Minibinder edits against a Phycisphaerales anti-sigma factor antagonist

The starting design is an 82-residue minibinder that lays two helices and their connecting loop against a mostly helical face of an anti-sigma factor antagonist from Phycisphaerales. All structures and binding effects described here are computed, not measured.

Target sequence: MQMQVIDRPDGLTQIKLIGSLDIGGTGEIDMKFQGAVTSAREHAIVDMTEVDFISSLGMRIFVESAKALKRTDHKLILVGCNANVKTALNHARLEQLMELVDSEEDAMAVLA

Starting design: MTREEAIKEKEIIEKKLKILEPIKKVFNPGADAVLDKYMNAPDPSDEDKEILDAMLSIAFGLFQPTNRLENRLEELKKMLGE

Co-folded model of the target and the binder:
């Protein structure tokens, strides 16, 4: 699992995740992901287009991030989740805590 | 496979997935309550985190058998131009 923080001219937090959010992959990026989301005090956009799998531990990272963002009235937006990841998030009822969109353009529309 | 065969398989899968609706009716209110309590707790305890983890693990394991059906349904929808 790899994590990239993307510099944005508008100051929004953008993070790209690459690989599998299984037990090992989630553990590799957990602290860095939480730190990036929490320290920005801004909406967070997570590029999920290269994420192939999510475990319950991976889902927990997103719940923690959504909770931290809610404290400052900010959104967690997941961009480009594949069908398996979307289904897992929906089964766990997480769509009420975060926005699942197909593209960065759609993410910007949600924030408008 | 033929278009007619794809339509029949799609309908069978949709019926199978509909059987899960009673299970979702039981699980979903409890899951929503766990999420609501967690999101509103200013300083979640270790127990609060364990309950959240248990709920997420149950959701993952409970609905894992449907993943093949849901993936196949999406594949059939693409074949049918839906």

On binder helix 1, D32 forms a salt bridge with target R93, L35 rests on target L94 and L97, and Y38 and M39 meet target K67. On helix 2, D53 pairs with target R60, L56 and F60 lie against target M59, and F63 touches target H91. Residues belong to the binder unless marked as the target's. Each mutant is compared with the parent sequence, the best design up to that point.

With M39→Q + M55→F, computed binding goes down. Glutamine keeps the contacts with target K67 and L97 but loses target A66, while F55 settles against target A92, which methionine only grazed. A polar amide may suit the surface of target L97 less well than methionine, though either edit could be responsible. The parent stays.

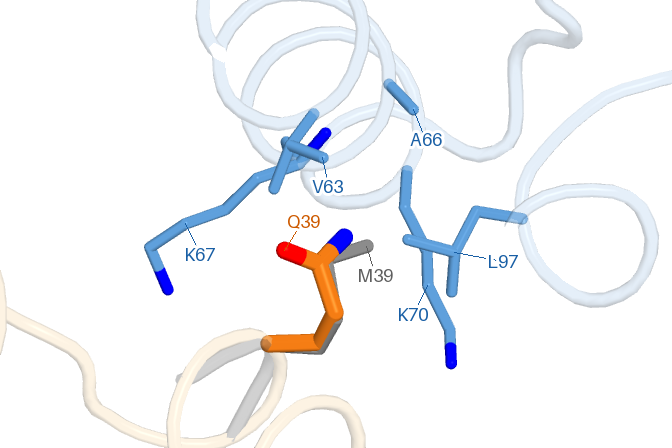
M39→Q near target A66, K67 and L97, with the old side chain gray, the new one orange and target residues blue. In every panel, a dashed line is a polar contact in that particular model; the text goes by what most predictions agree on, which may be fewer bonds.

N28→D + M39→I leaves predicted binding about the same, and neither edit is kept. D28 adds a salt bridge to target R93. I39 stays on target K67 and L97 and trades target A66 for K70, suggesting that another hydrophobic side chain can stand in for methionine.

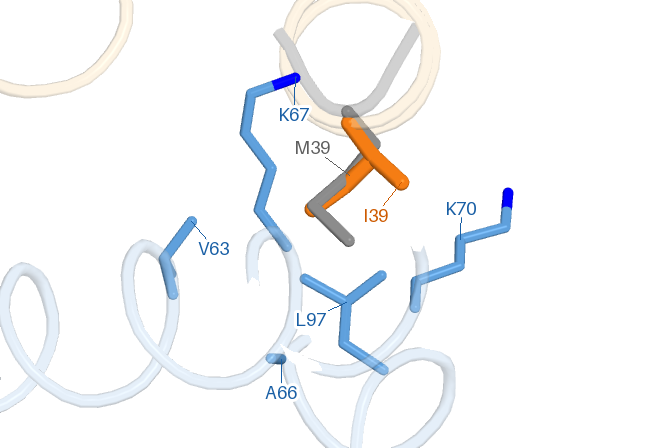
M39→I among target A66, K67, K70 and L97.

F27→L + L52→Y + E70→D is strongly disfavored by the calculation and is dropped. No reliable bound arrangement emerges, so there are no new contacts to read. In the parent, F27 brushes target H91, E70 hydrogen-bonds to it, and L52 sits on target V63, where a tyrosine might be too bulky.

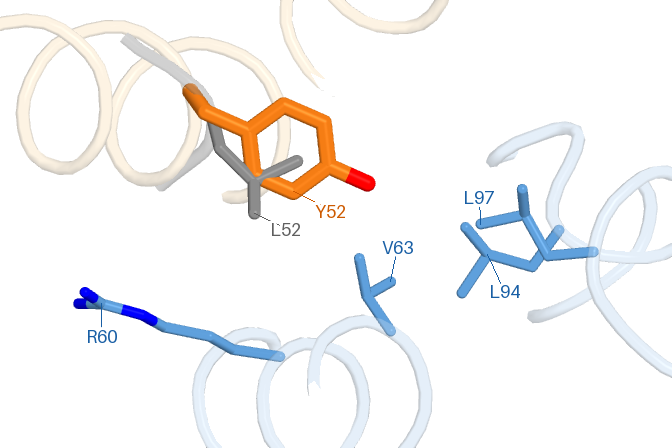
L52→Y with target R60, V63, L94 and L97.

K49→Y + D53→E + A59→N is expected to be a weaker binder, so the parent stands. Y49 removes a positive charge near target R60, E53 preserves the salt bridge to it, and N59 hydrogen-bonds to the backbone of target H91 and A92. However, Y38 loses its hydrogen bond to target E64. The new bonds may not repay the cost of taking a polar amide out of water.

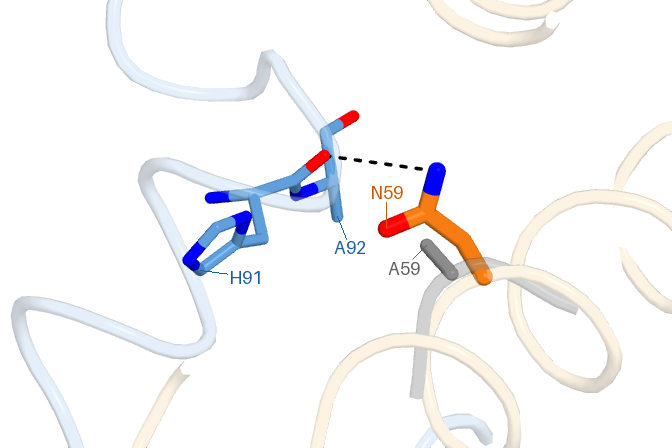
A59→N beside target H91 and A92.

F27→Q + N28→E + F63→H makes little difference to computed binding and is set aside. Q27 still only skims target H91, and E28 forms a salt bridge with target R93. H63 adds hydrogen bonds to target N84 and T87, while E70 loses its bond to target H91. Again, added polar contacts bring no net gain.

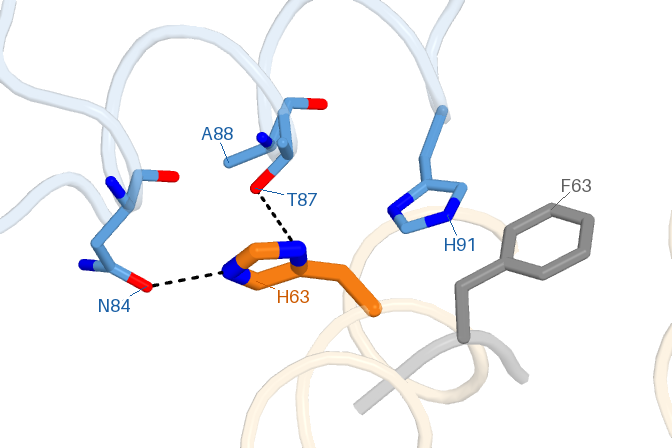
F63→H with target N84, T87, A88 and H91.

N28→Y + F63→A is predicted to bind more tightly and becomes the parent sequence. Y28 reaches target H91 as well as R93. Alanine, though far smaller than phenylalanine, touches target T87 and A88 in addition to H91. K24 and A59 also come against target H91, and T66 against target T87. Removing the ring plausibly lets helix 2 sit closer, though the two edits are not tested apart.

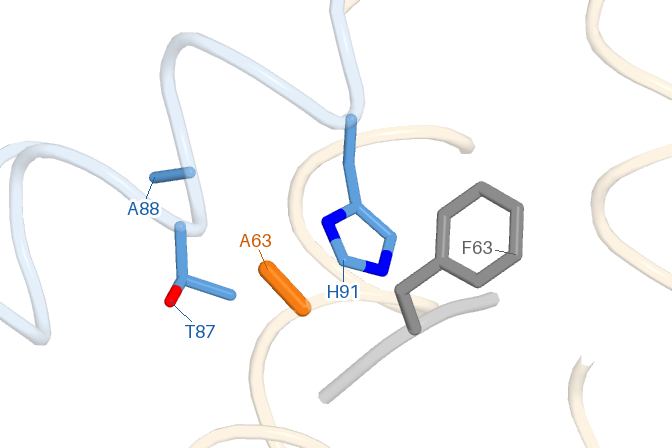
F63→A facing target T87, A88 and H91.

For K24→R + P42→G + E70→R, computed binding goes up, and all three edits are carried forward. R24 stays on target H91, and G42 gives up a backbone hydrogen bond to target R71. Where E70 hardly reached target T87, the longer arginine lies on target A83 and hydrogen-bonds to target N84 and T87. That may outweigh the losses, which include Y38's contact with target E64.

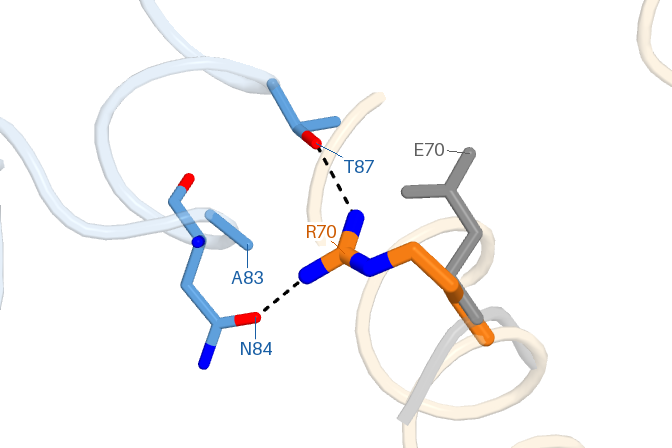
E70→R alongside target A83, N84 and T87.

D32→E + S57→A is computed to be highly unfavorable and is discarded. The model cannot place this binder with confidence. In the parent, S57 makes only glancing contact with target S56, whereas D32 holds target R93 by a salt bridge and target Q96 by a hydrogen bond. Glutamate keeps the charge, but its extra carbon may spoil that geometry.

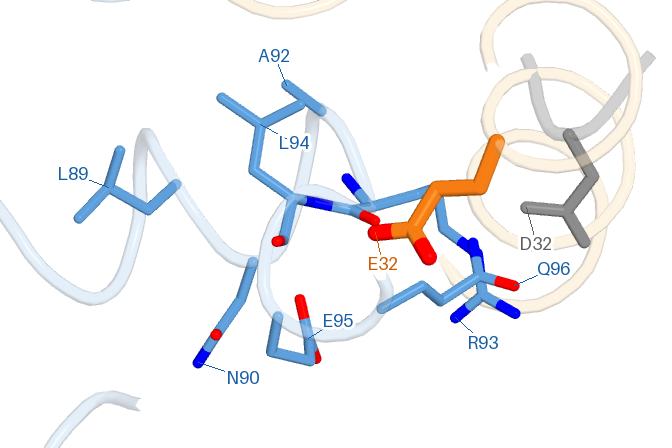
D32→E overlaid on the parent's pose, near target R93 and Q96.

F27→L + K49→L is expected to be a much weaker binder, and the parent is retained. Its placement is uncertain, and the old contacts explain little: F27 is marginal at target H91, and K49 lies against the like-charged target R60. F27→L has now appeared in two sharp declines, though glutamine was tolerated there.

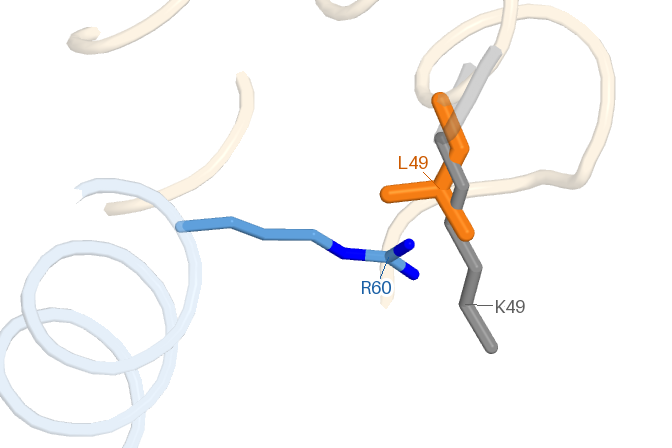
K49→L overlaid on the parent's pose, next to target R60.

With D53→W + F60→W, predicted binding holds roughly level, and the edits are not adopted. W53 gives up the salt bridge to target R60 but lies against that arginine and target L57. W60 keeps target F53 and S55, adds target M59 and hydrogen-bonds to the backbone of target I54. Broader aromatic contact may offset the lost charge pair.

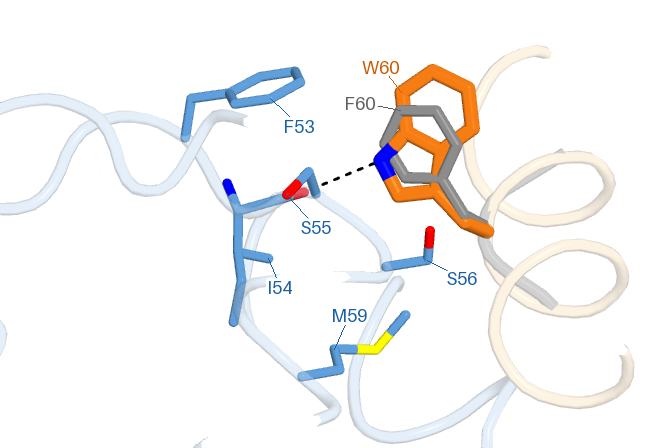
F60→W with target F53, I54, S55 and M59.

R24→E + L52→Y is predicted to bind far more weakly and is not kept. No dependable complex is obtained. The edits reverse the charge of a residue resting on target H91 and enlarge the leucine on target V63. This second steep drop involving Y52 is consistent with limited room there, without isolating it.

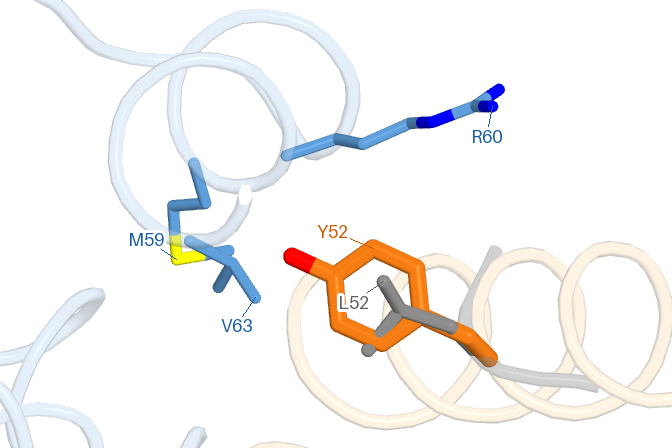
L52→Y overlaid on the parent's pose, near target M59, R60 and V63.

T66→S + N71→K is disfavored by the calculation, leaving the parent in place. Without threonine's methyl group, S66 only brushes target T87 and H91. N71 had a faint contact with target N84, and lysine finds no lasting partner. Both edits appear to loosen this stretch of helix 2.

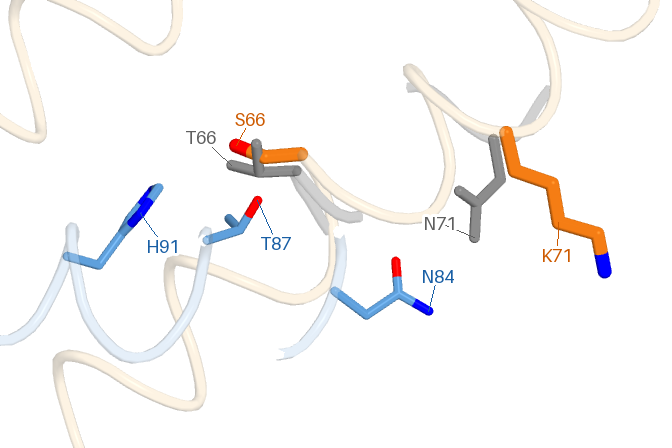
T66→S + N71→K near target N84, T87 and H91.

Y28→A + S57→A is computed to be favorable and is the new parent sequence. A28 lets go of target H91 but still touches target R93, and A57 remains marginal at target S56. D32 now packs against target R93, and Y38 regains its hydrogen bond to target E64. The smaller residue at 28 may let helix 1 settle better. The result also points to D32→E, rather than S57→A, as the likely cause of that earlier pair's decline.

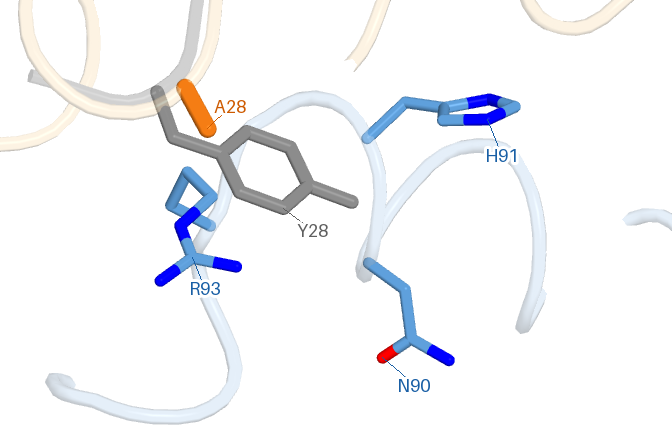
Y28→A beside target N90, H91 and R93.

With L56→F + N71→A, computed binding goes down sharply, and the parent is unchanged. F56 keeps leucine's contacts and adds target V63, A92 and L94, but L52 comes off target V63 and K49 off target R60. The ring may wedge its neighbors away. A71 also forfeits the hydrogen bond that N71 makes to target N84 in this parent.

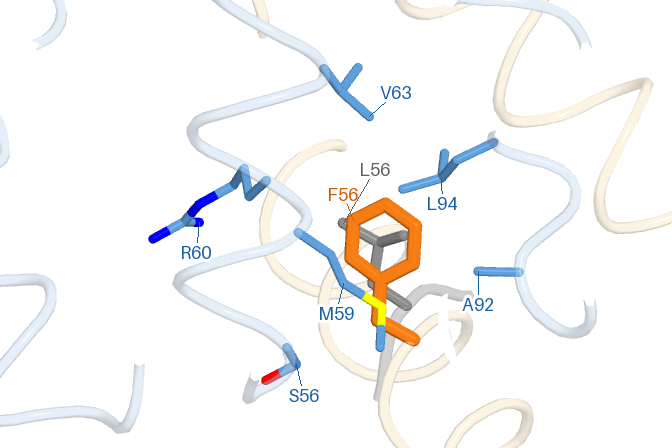
L56→F among target S56, M59, R60, V63, A92 and L94.

D36→K + A41→V is computed to be about neutral and is not carried forward. Position 36 has no persistent target contact with either charge. Position 41 hydrogen-bonds to target K67 through the backbone, which valine does as well as alanine.

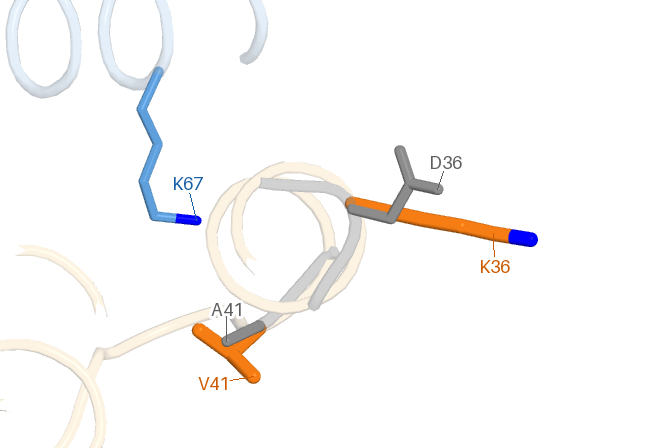
A41→V + D36→K, shown with target K67.

E11→A + K18→A is expected to bind much like the parent, which is kept. Both helix 1 positions are out of steady contact with the target before and after, so removing their charges takes nothing from the interface.

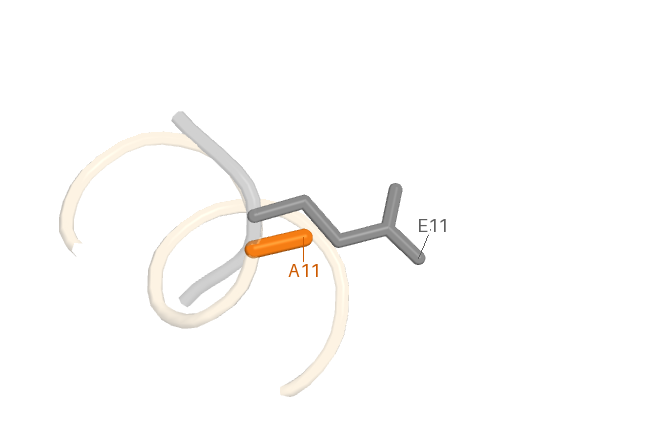
E11→A, with no target residue close enough to draw.

For I7→E + E11→A + V26→A, the calculation shows no clear preference, and the parent remains. None of these positions engages the target, with old or new side chains. R70 picks up contacts with target A83 and N84 that this parent lacks, without a computed benefit.

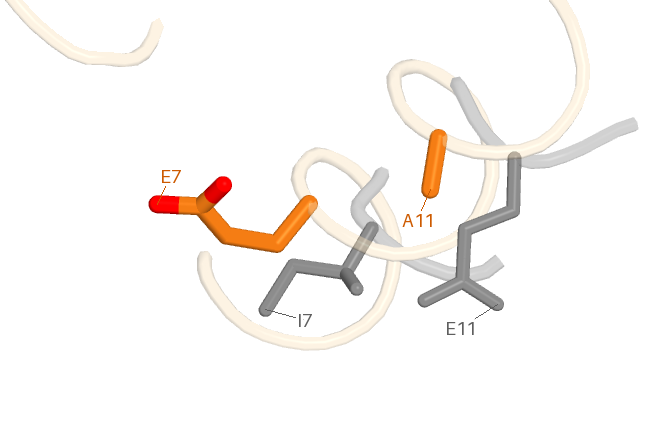
I7→E + E11→A, with no target residue within drawing range.

K37→H + A41→V leaves computed binding essentially unchanged and is passed over. Neither residue at 37 holds on to the target, and V41 again keeps the backbone bond to target K67. Small shifts elsewhere, such as M39 meeting target K70 and F60 leaving target I54, seem to balance.

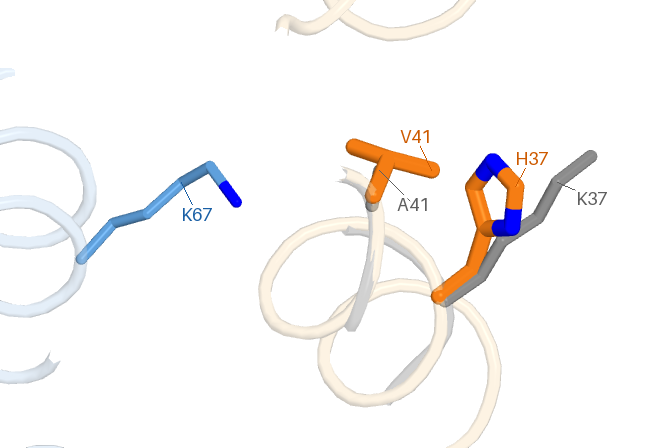
A41→V + K37→H, shown with target K67.

M39→E + N40→Q is computed to be strongly unfavorable and is dropped. The prediction yields no trustworthy binding mode. N40 scarcely reaches target K70, whereas M39 lies on target K67 and L97. A carboxylate against that leucine is the likelier problem, in keeping with the decline seen with glutamine and the tolerance of isoleucine.

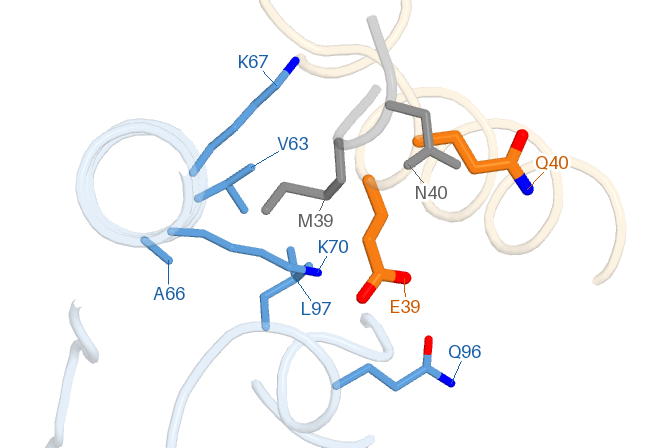
M39→E + N40→Q near target A66, K67, K70 and L97.

The best design overall is the Y28→A + S57→A mutant. Relative to the start it carries K24→R + N28→A + P42→G + S57→A + F63→A + E70→R. It is predicted to bind far more tightly than the starting design, with a confidently modelled interface.

Final design: MTREEAIKEKEIIEKKLKILEPIRKVFAPGADAVLDKYMNAGDPSDEDKEILDAMLAIAFGLAQPTNRLRNRLEELKKMLGE

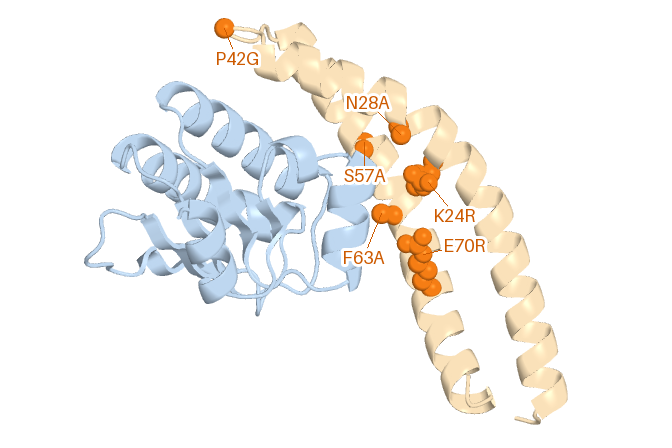
The whole final complex, with the target pale blue, the binder pale orange and side chains that differ from the start as orange spheres.

Since every mutant combines edits, the preferences at single positions are inferences. The predictions favor a hydrophobic center of moderate-sized side chains: L35 on target L94 and L97, methionine or isoleucine at 39 on target K67 and L97, L52 on target V63, and L56 on target M59. Y38 covers target V63, E64 and K67, and an aromatic residue at 60 suits target F53 and S55. Alanine is favored at 59 and 63, against target T87, A88, H91 and A92, and at 28, beside target R93.

Around this center, the calculations favor D32 for target R93 and Q96, aspartate or tryptophan at 53 for target R60, and T66, N67 and N71 along target N84 and T87. R24 rests on target H91, while R70 arrives in a favorable mutant but does not keep its contacts in the final model. The changes to avoid, on these predictions, are aromatic rings at 52 or 56, polar or acidic residues at 39, a longer acid at 32, leucine at 27, and replacing K49 or N71. Extra salt bridges from position 28 and edits away from the interface bring no computed gain.